Side-chain changes in a minibinder against a Bacillaceae polyketide cyclase family protein

The target is a polyketide cyclase / dehydrase and lipid transport protein from Bacillaceae.

Target sequence: MADFRASVIITEPVDVVFAYFANMSYAPEYMSNVEETEKLTDGPVGVGTKYRELRKVRGKNATAEIEYLAYEKNVAIKRRSNSNGLLVDYDYRFAEIQEGTQVEFEGKVHVKGLMMRLTKRVLVNIIKTEDGDHVQRAKELLESEESSLKINREY

Starting binder sequence: DEEADAAYLANVLLLLNDEEIERWIEEVMESIDADPRYGLTPEQRAAVLRILREMVDFRDSSGGLSYDEEFREILRLARRVMALLRRAARENQ

The predicted pose of the binder on its target:
């Protein structure tokens, strides 16, 4: 079950929208507190691609490793963030529609251990506050005239 | 498992706003109290709480550290909590 979700319609072609989410070099534009990303693996983005992500958390530098777990061009992306053992899955689905592109997002926080599952609610609320509106933010940026023309569609 | 619980405990503390810390301590202790494995004595409960307070104190004094550096030290304290819980489970069952 997803812990948080969002749905938006972006008035841009699906290959533009998909490429924007698929290329993590764009993540600092729409993800709250992400400052930098660095691709760690060679070759085209796909399952097994890894990035390093730098965030600010309470004014402090935090790193995460991001791994692509699912990738289907113009259809779906699933990435897993690992920050010091805290695992969060980011699952995006894309559909071409008359108005442009429908984007469905689901986030899931993985909590292991029985005691920690009982306190999961607090953690989910923290992460949702940090990341919960990023898809709406991406929509606003892509629908600006300046942003959509710069997207490398080869993703 | 015990390492995942320690990492979770440390990560949650480091993500909290200052205003949320007392509620977090309460929720951790409630979760431990609700788990039938542990059955903490008052002395064991006080020992766990003391370590949680040490974790908070370290967070308050670590302004020069990165999140990841802070996490490593907080994790060491979180492991001590887990070790106490493991000992209590062994002794109280």
């Amino acid at each position: 079950m997803a812990d948080f979700r969002a749905s938006v319609i972006i008035t841009e072609p699906v290959d533009v929208v998909f490429a924007y989410f698929a290329n993590m070099s764009y993540a600092p534009e729409y993800m709250s507190n992400v400052e930098e990303t660095e691709k760690l693996t060679d070759g085209p983005v796909g399952v097994g691609t890894k990035y390093r992500e730098l965030r600010k958390v309470r004014g402090k530098n935090a790193t995460a490793e991001i791994e692509y777990l699912a990738y289907e061009k113009n259809v779906a992306i699933k990435r897993r963030s690992n920050s010091n053992g805290l695992l969060v899955d980011y699952d995006y689905r894309f559909a071409e529609i008359q108005e442009g592109t429908q984007v469905e997002f689901e986030g899931k926080v993985h909590v292991k251990g029985l005691m920690m599952r009982l306190t999961k609610r607090v953690l989910v609320n923290i992460i949702k506050t940090e990341d919960g509106d990023h898809v709406q933010r991406a929509k606003e940026l892509l629908e600006s005239e300046e942003s959509s023309l710069k997207i490398n569609r080869e993703y | 498992d015990e390492e995942a619980d320690a990492a979770y405990l440390a990560n949650v503390l480091l993500l909290l706003n200052d205003e949320e810390i007392e509620r977090w301590i309460e929720e951790v202790m409630e979760s431990i109290d609700a788990d039938p494995r542990y059955g903490l004595t008052p002395e064991q409960r006080a020992a766990v709480l003391r370590i949680l307070r040490e974790m908070v104190d370290f967070r308050d004094s670590s302004g020069g550290l990165s999140y990841d550096e802070e996490f490593r030290e907080i994790l060491r304290l979180a492991r001590r909590v887990m070790a106490l819980l493991r000992r209590a489970a062994r002794e109280n069952q």

All structures and binding effects here are computed predictions, and none has been measured.

What do N11K, L14V, L15E and Y67D do to the starting design? They bring a large predicted loss, so the start remains the working design. In it, binder Asn11 hydrogen-bonds to the backbone of target Asn84, and binder Leu14 makes a backbone hydrogen bond with target Arg58. Binder Leu15 rests on target Ile126, and binder Tyr67 on target Val57 and Ala62. The variant cannot be placed reliably, perhaps because acids pair poorly with these nonpolar side chains.

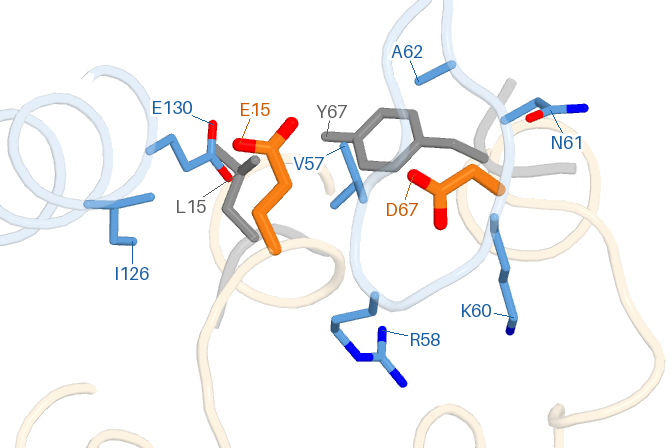
Binder Y67D and L15E are shown with target Val57, Ala62 and Ile126, with old side chains gray, new ones orange and target residues blue. These views use one predicted model apiece and draw its polar contacts as dashes; the text follows the consensus of the predictions, so the two can differ.

How does a variant with Y8R, L9E, S31H and D68E fare? It is predicted to bind far worse and is dropped. Binder Tyr8 normally lies against target Val111, Thr119 and Leu123, a mostly nonpolar patch that probably suits arginine badly. The variant also alters binder Ser31, beside target Leu118, and binder Asp68, which hydrogen-bonds to target Thr63 and Asn84. With no dependable model of the complex, the cause is uncertain.

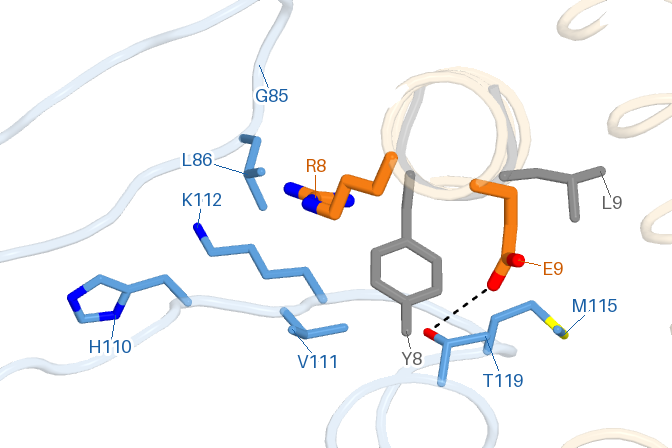
Binder Y8R and L9E appear with target Val111, Met115 and Thr119.

What follows from A7D, Y8W, E27I and S31A? They are expected to enhance affinity, and all enter the working design. Binder Trp8 meets target Met116, Thr119 and Leu123, though without tyrosine's hydrogen bonds in this model. Binder Ile27 settles against target Thr119 and Val122, which glutamate only grazed. Binder Ala31 stays on target Leu118, and binder Asp7 is peripheral. Better nonpolar coverage of the target helix may outweigh the hydrogen bonds lost elsewhere, to target Asn61 and Thr63.

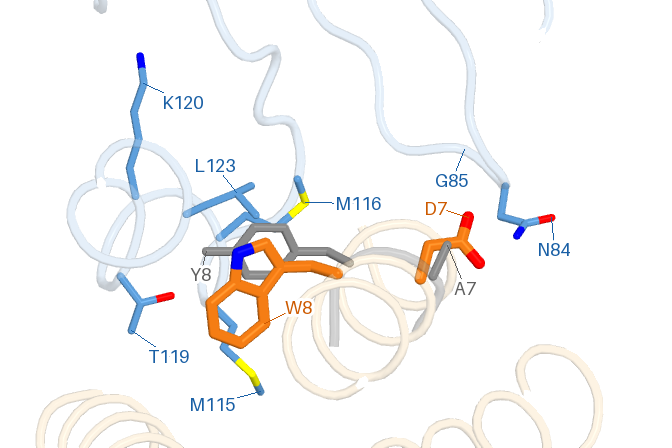
Binder Y8W and A7D appear with target Asn84, Gly85, Met116, Thr119 and Leu123.

What happens when D5L, V12L and S61R are added? There is a predicted gain, and this variant becomes the working design. Binder Leu5 gives up aspartate's hydrogen bonds to the backbone of target Met115 and Met116 and lies against both methionines. Binder Leu12, longer than valine, reaches target Val122 as well as Leu123, while binder Ala31 and Tyr38 pick up target Met115. Binder Arg61 has no lasting contact, so the broader hydrophobic surface is the likelier explanation.

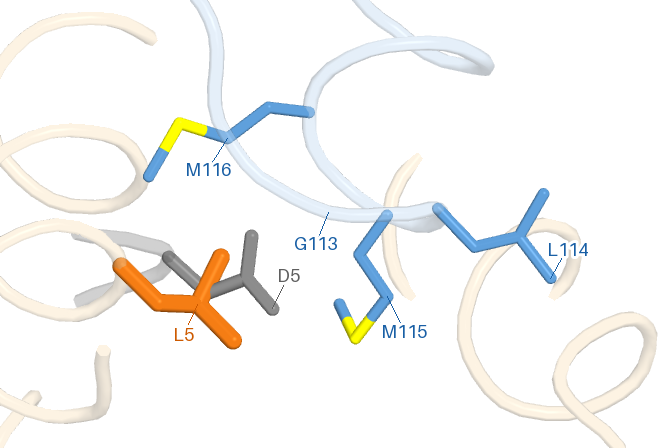
Binder D5L is shown beside target Gly113, Leu114, Met115 and Met116.

How do L5K, L14I, L16K and E70I affect binding? They are expected to reduce affinity sharply and are not kept. Lysines replace the binder leucines that cover target Met115, Met116 and Ile126, and isoleucine cannot form the salt bridges that binder Glu70 makes with target Arg58 and Lys60. The variant has no reliable placement, but it plausibly puts charge where the target is oily while removing it where the target is charged.

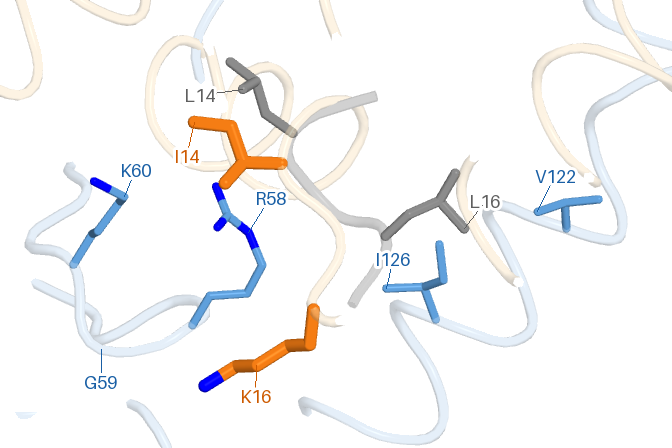
Binder L14I and L16K are overlaid on the working design's pose, with target Arg58, Lys60 and Ile126.

What about L15I, Y38E and E70K? The predicted loss is large, and the working design stands. There, binder Leu15 contacts target Leu123 and Ile126, and binder Tyr38 leans on target Met115. No trustworthy complex emerges for the variant. Its Lys70 could repel target Arg58 and Lys60, while binder Glu38 would offer the methionine a charge in place of a ring.

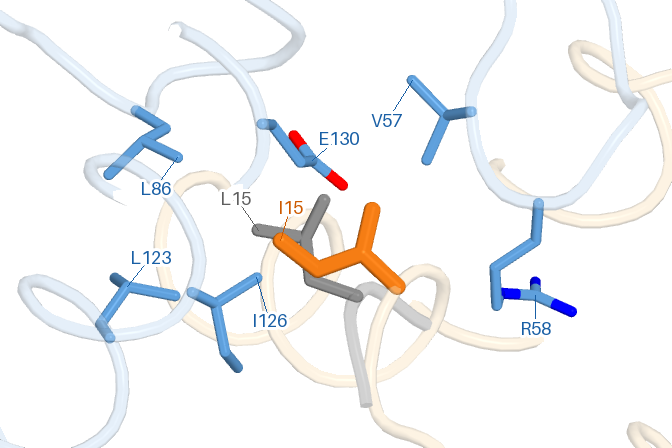
Binder L15I is overlaid on the working design's pose, with target Val57, Leu123 and Ile126.

Where do L9F, L14I, Y67T and E70D lead? This variant is predicted to bind much worse and is set aside. Binder Thr67 loses tyrosine's hold on target Val57 and Ala62, along with the backbone hydrogen bond to target Asn61. Binder Asp70 no longer pairs with target Arg58 or Lys60, and the backbone bond at binder position 14 moves from that arginine to the lysine. Binder Phe9 gains firmer contact with target Met115, apparently too little to compensate.

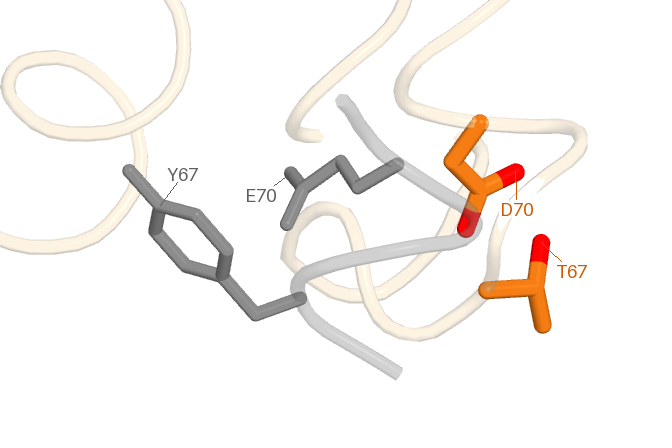
Binder Y67T and E70D are shown with the earlier binder superimposed on the variant's pose.

What is the effect of L16M, A31L, Y67P and E70D? It is a large predicted loss, and none is carried forward. The variant's position on the target is unresolved. Proline lacks both the ring of binder Tyr67 and a backbone NH, so it may disturb the pairing around target Asn61. Leucine may also crowd the spot where binder Ala31 fits against target Met115 and Leu118.

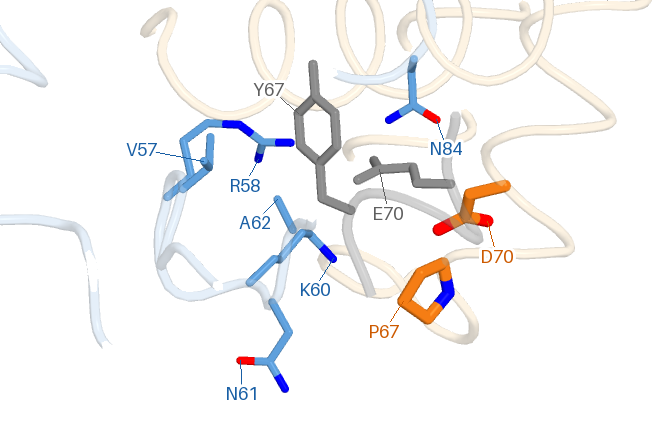
Binder Y67P and E70D are laid over the working design's pose, with target Arg58, Lys60, Asn61 and Ala62.

How does the design respond to W8Y, I32V, Y67D and R79E? It is predicted to bind far worse, so the substitutions are discarded. In the working design, binder Trp8 now touches target Leu86, Val109, Val111, Met116, Lys120 and Leu123 and hydrogen-bonds to target Thr119. Tyrosine served in the starting design but probably fills this site less fully. Binder Val32 offers target Met115 less surface, and binder Asp67 again replaces a ring with an acid. No credible pose is available to test these ideas.

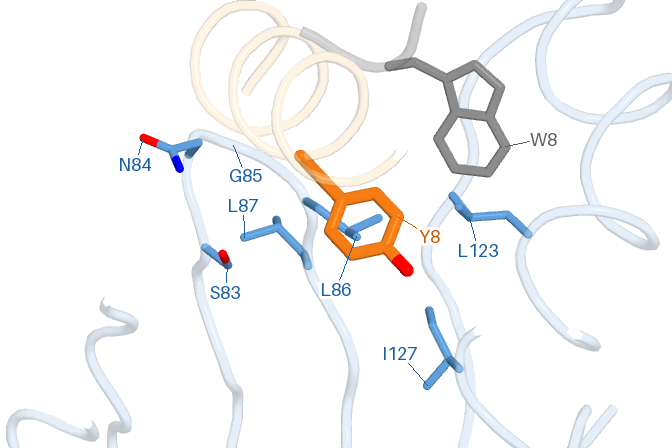
Binder W8Y is laid over the working design's pose, with target Leu86, Leu123 and Ile127.

What comes of D7N, L14I and E70K? They are expected to reduce affinity greatly, leaving the working design unchanged. Binder Lys70 only skims target Lys60, and the salt bridges are gone, as charge reversal would suggest. Binder Ile14 lies against target Lys60 instead of bonding to target Arg58, and binder Asn7 has just a faint contact with target Gly85. Elsewhere, binder Leu16, Ile27 and Ala31 slip off target Ile126, Val122 and Leu118, respectively.

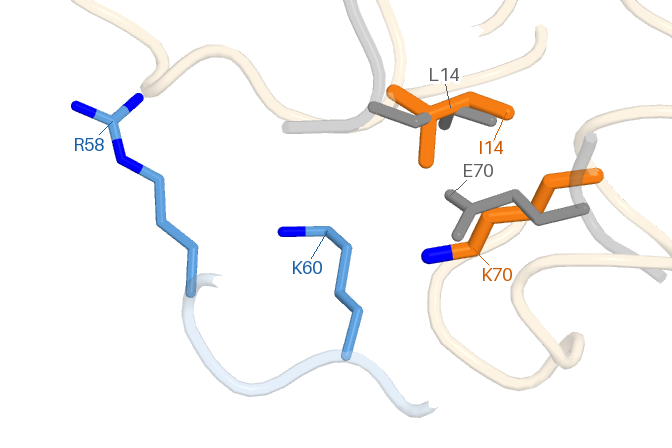
Binder E70K and L14I appear with target Arg58 and Lys60.

How do L12A, L14Y and F71L compare with the working design? They give a large predicted loss and are left behind. Alanine is probably too short to span target Val122 and Leu123 as binder Leu12 does. The variant also removes the ring of binder Phe71 from target Asn84 and adds bulk near target Arg58. Its binding geometry is too uncertain to separate these effects.

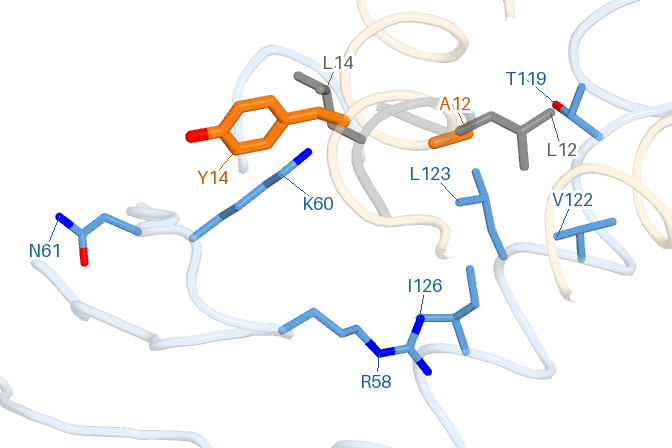
Binder L12A and L14Y appear with target Arg58, Val122 and Leu123.

What if the substitutions are N11I, L12R, L15A and L85F? The variant is predicted to bind much worse and is not adopted. Isoleucine has no side-chain amide to replace the hydrogen bond from binder Asn11 to target Asn84. Binder Leu12 and Leu15, which both cover target Leu123, become charged and small, respectively. The complex cannot be modelled with confidence, but these changes would plausibly spoil the binding face of the binder's first helix.

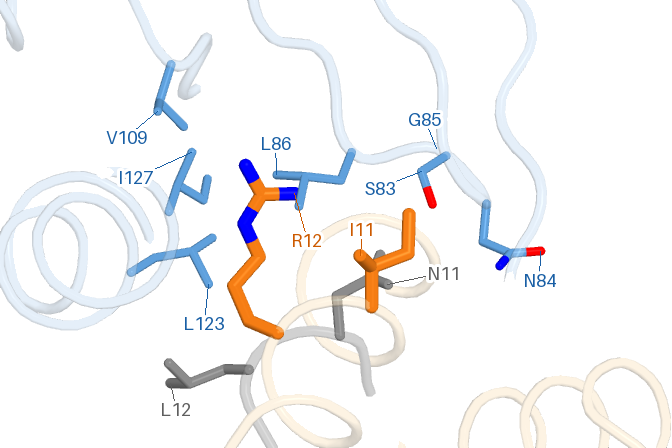
Binder L12R and N11I are superimposed on the working design's pose, with target Asn84, Leu86 and Leu123.

What do L9E, S62R and G63I change? They are expected to reduce affinity sharply, and the working design is retained. Binder Ser62 and Gly63 sit in a loop that makes backbone hydrogen bonds with target Lys60. Glycine allows backbone angles that isoleucine resists, so the loop may change shape. Binder Glu9 would also bring a charge near target Met115. Both are guesses, since the variant has no well-defined pose.

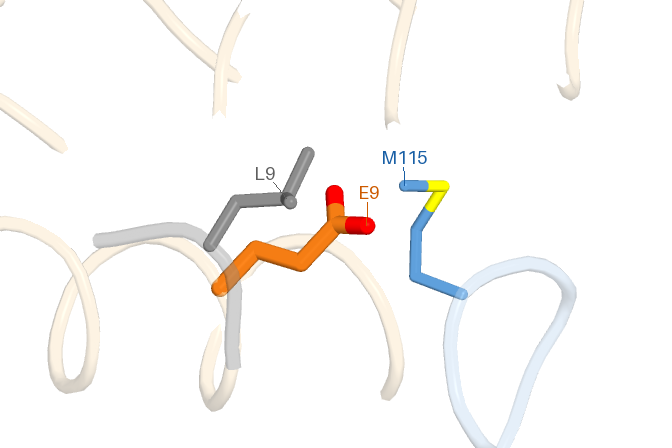
Binder L9E is shown with target Met115.

How does a variant with L14N, N17P, E30A and R53Q perform? It is predicted to bind better and becomes the working design. Binder Asn14 keeps the backbone hydrogen bond with target Arg58, which binder Pro17 now brushes. Binder positions 30 and 53 have no persistent contact before or after. Binder Leu12, Leu15 and Tyr67 gain target Thr119, Val57 and Lys60, respectively, while binder Gly63 and Tyr67 lose backbone hydrogen bonds. These mixed shifts do not clearly explain the result.

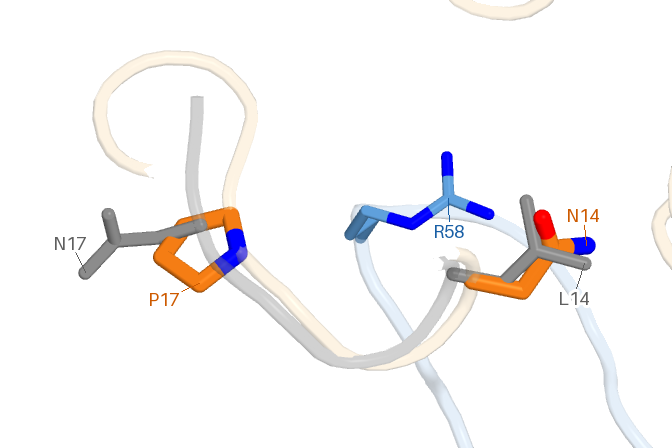
Binder L14N and N17P are shown with target Arg58.

What results from L9Y, L12M, Y67W and E70D? There is a large predicted loss, so none is kept. Yet binder Met12 and Trp67 touch the same target residues as their predecessors, binder Asp70 keeps the salt bridges, and binder Tyr9 rests on target Met115. Binder Asp35 does part from target Leu114, but the contacts do not account for so large a change.

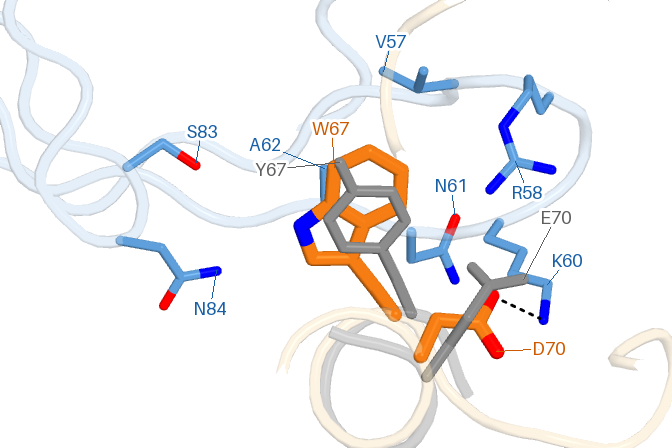
Binder Y67W and E70D appear with target Val57, Arg58, Lys60 and Ala62.

And N11E, P17A, D35S and E70F? This variant is predicted to bind far worse and is dropped. Binder Glu11 could not donate a side-chain hydrogen bond to the backbone of target Asn84, and binder Phe70 has no charge to pair with target Arg58 and Lys60. Serine also shortens binder Asp35, which lies against target Leu114 and Met115. Without a dependable pose, any of these could be responsible.

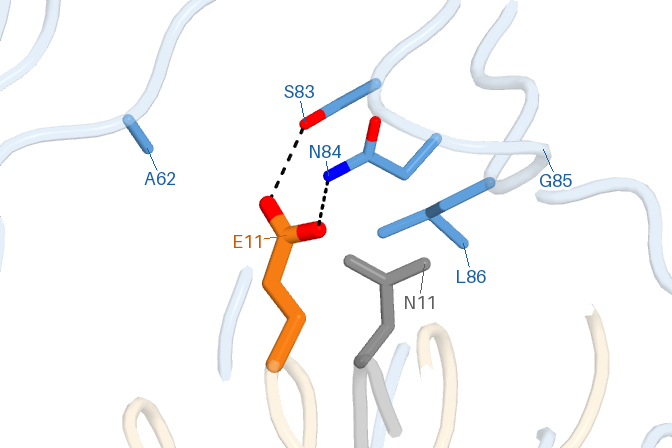
Binder N11E is shown with target Asn84, Gly85 and Leu86.

How do A31S, Y67D and E70A turn out? They are expected to reduce affinity greatly, and the working design stays. In effect, an acid moves from binder position 70 to 67, replacing the ring that covers target Val57, Lys60 and Ala62, while binder position 31 regains its original serine. The variant cannot be positioned reliably, but the result suggests that a negative charge somewhere near the target's basic residues is not enough.

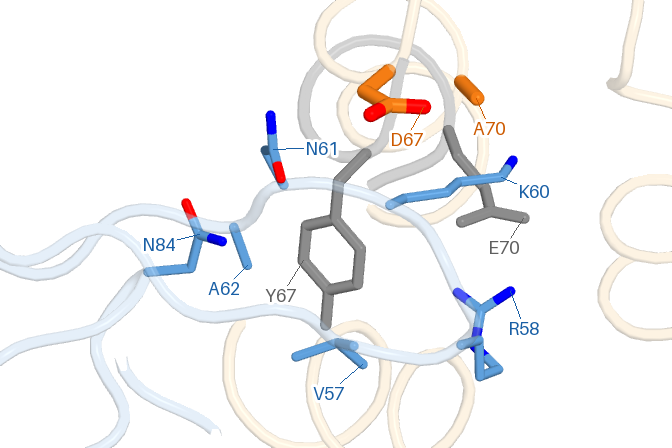
Binder Y67D and E70A are superimposed on the working design's pose, with target Val57, Arg58, Lys60 and Ala62.

What happens with D7Y, L15M, I27N and I32L? The variant is predicted to bind worse and is not taken up. Binder Asn27 loses isoleucine's contact with target Thr119 and Val122, and binder Leu32 hardly reaches target Met115. Binder Ala31, Asp35 and Tyr38 also lose contacts along that helix. Binder Tyr7 gains a firmer contact with target Asn84, and binder Met15 trades target Val57 for Leu86, but the looser grip on the helix seems to count for more.

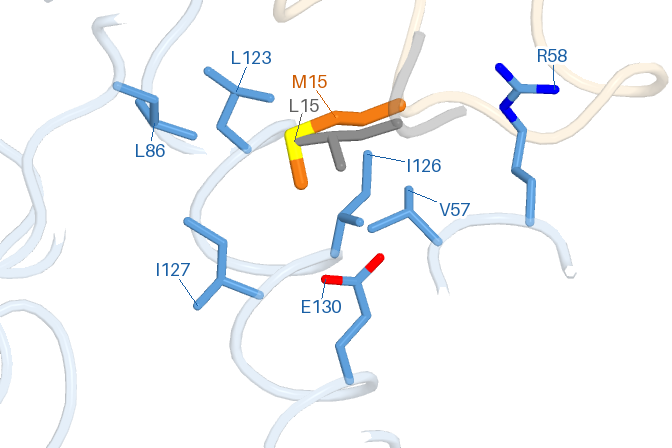
Binder L15M appears with target Val57, Leu86, Leu123 and Ile126.

Which design is best overall? It is the one carrying D5L, A7D, Y8W, V12L, L14N, N17P, E27I, E30A, S31A, R53Q and S61R, which is predicted to bind far better than the start. These substitutions arrived in groups, so none can take individual credit.

Final binder sequence: DEEALADWLANLLNLLPDEEIERWIEIVMAAIDADPRYGLTPEQRAAVLRILQEMVDFRDRSGGLSYDEEFREILRLARRVMALLRRAARENQ

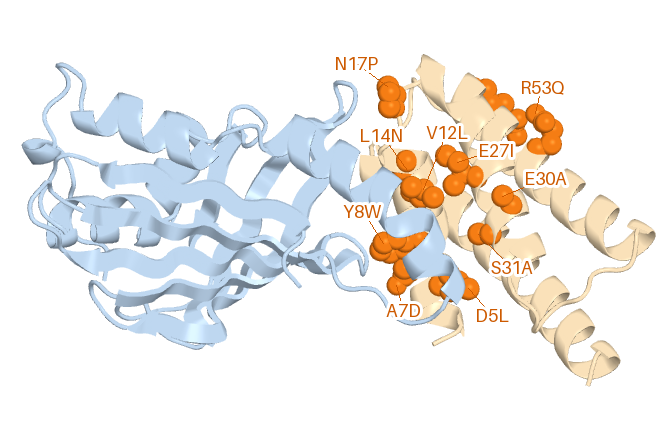
The whole final complex has the target in pale blue and the binder in pale orange, with side chains that differ from the start as orange spheres.

What does this target want from a binder? The predictions favor broad nonpolar coverage of the target's helical stretch from Leu114 to Ile126. A large aromatic, Trp8, anchors the binder's first helix, supported by leucines at binder positions 5, 12, 15 and 16. Binder Ile27, a small Ala31, Ile32 and Tyr38 extend that surface around target Met115, Leu118 and Val122.

On the more polar side of the site, the predictions favor binder Asn11 for the backbone of target Asn84, with binder Phe71 alongside. They also favor binder Tyr67 across target Val57, Lys60 and Ala62, and binder Glu70 opposite target Arg58 and Lys60. Binder Asn14, Ser62 and Leu65 add backbone hydrogen bonds to that basic pair.

The predictions argue against charging or shrinking the binder's hydrophobic contact residues, placing lysine opposite the target's basic pair, and crowding the binder loop at Ser62 and Gly63. Every variant that replaces binder Asn11, Leu15, Tyr67 or Glu70 shows a predicted loss, even with a similar side chain, although each also carries other substitutions.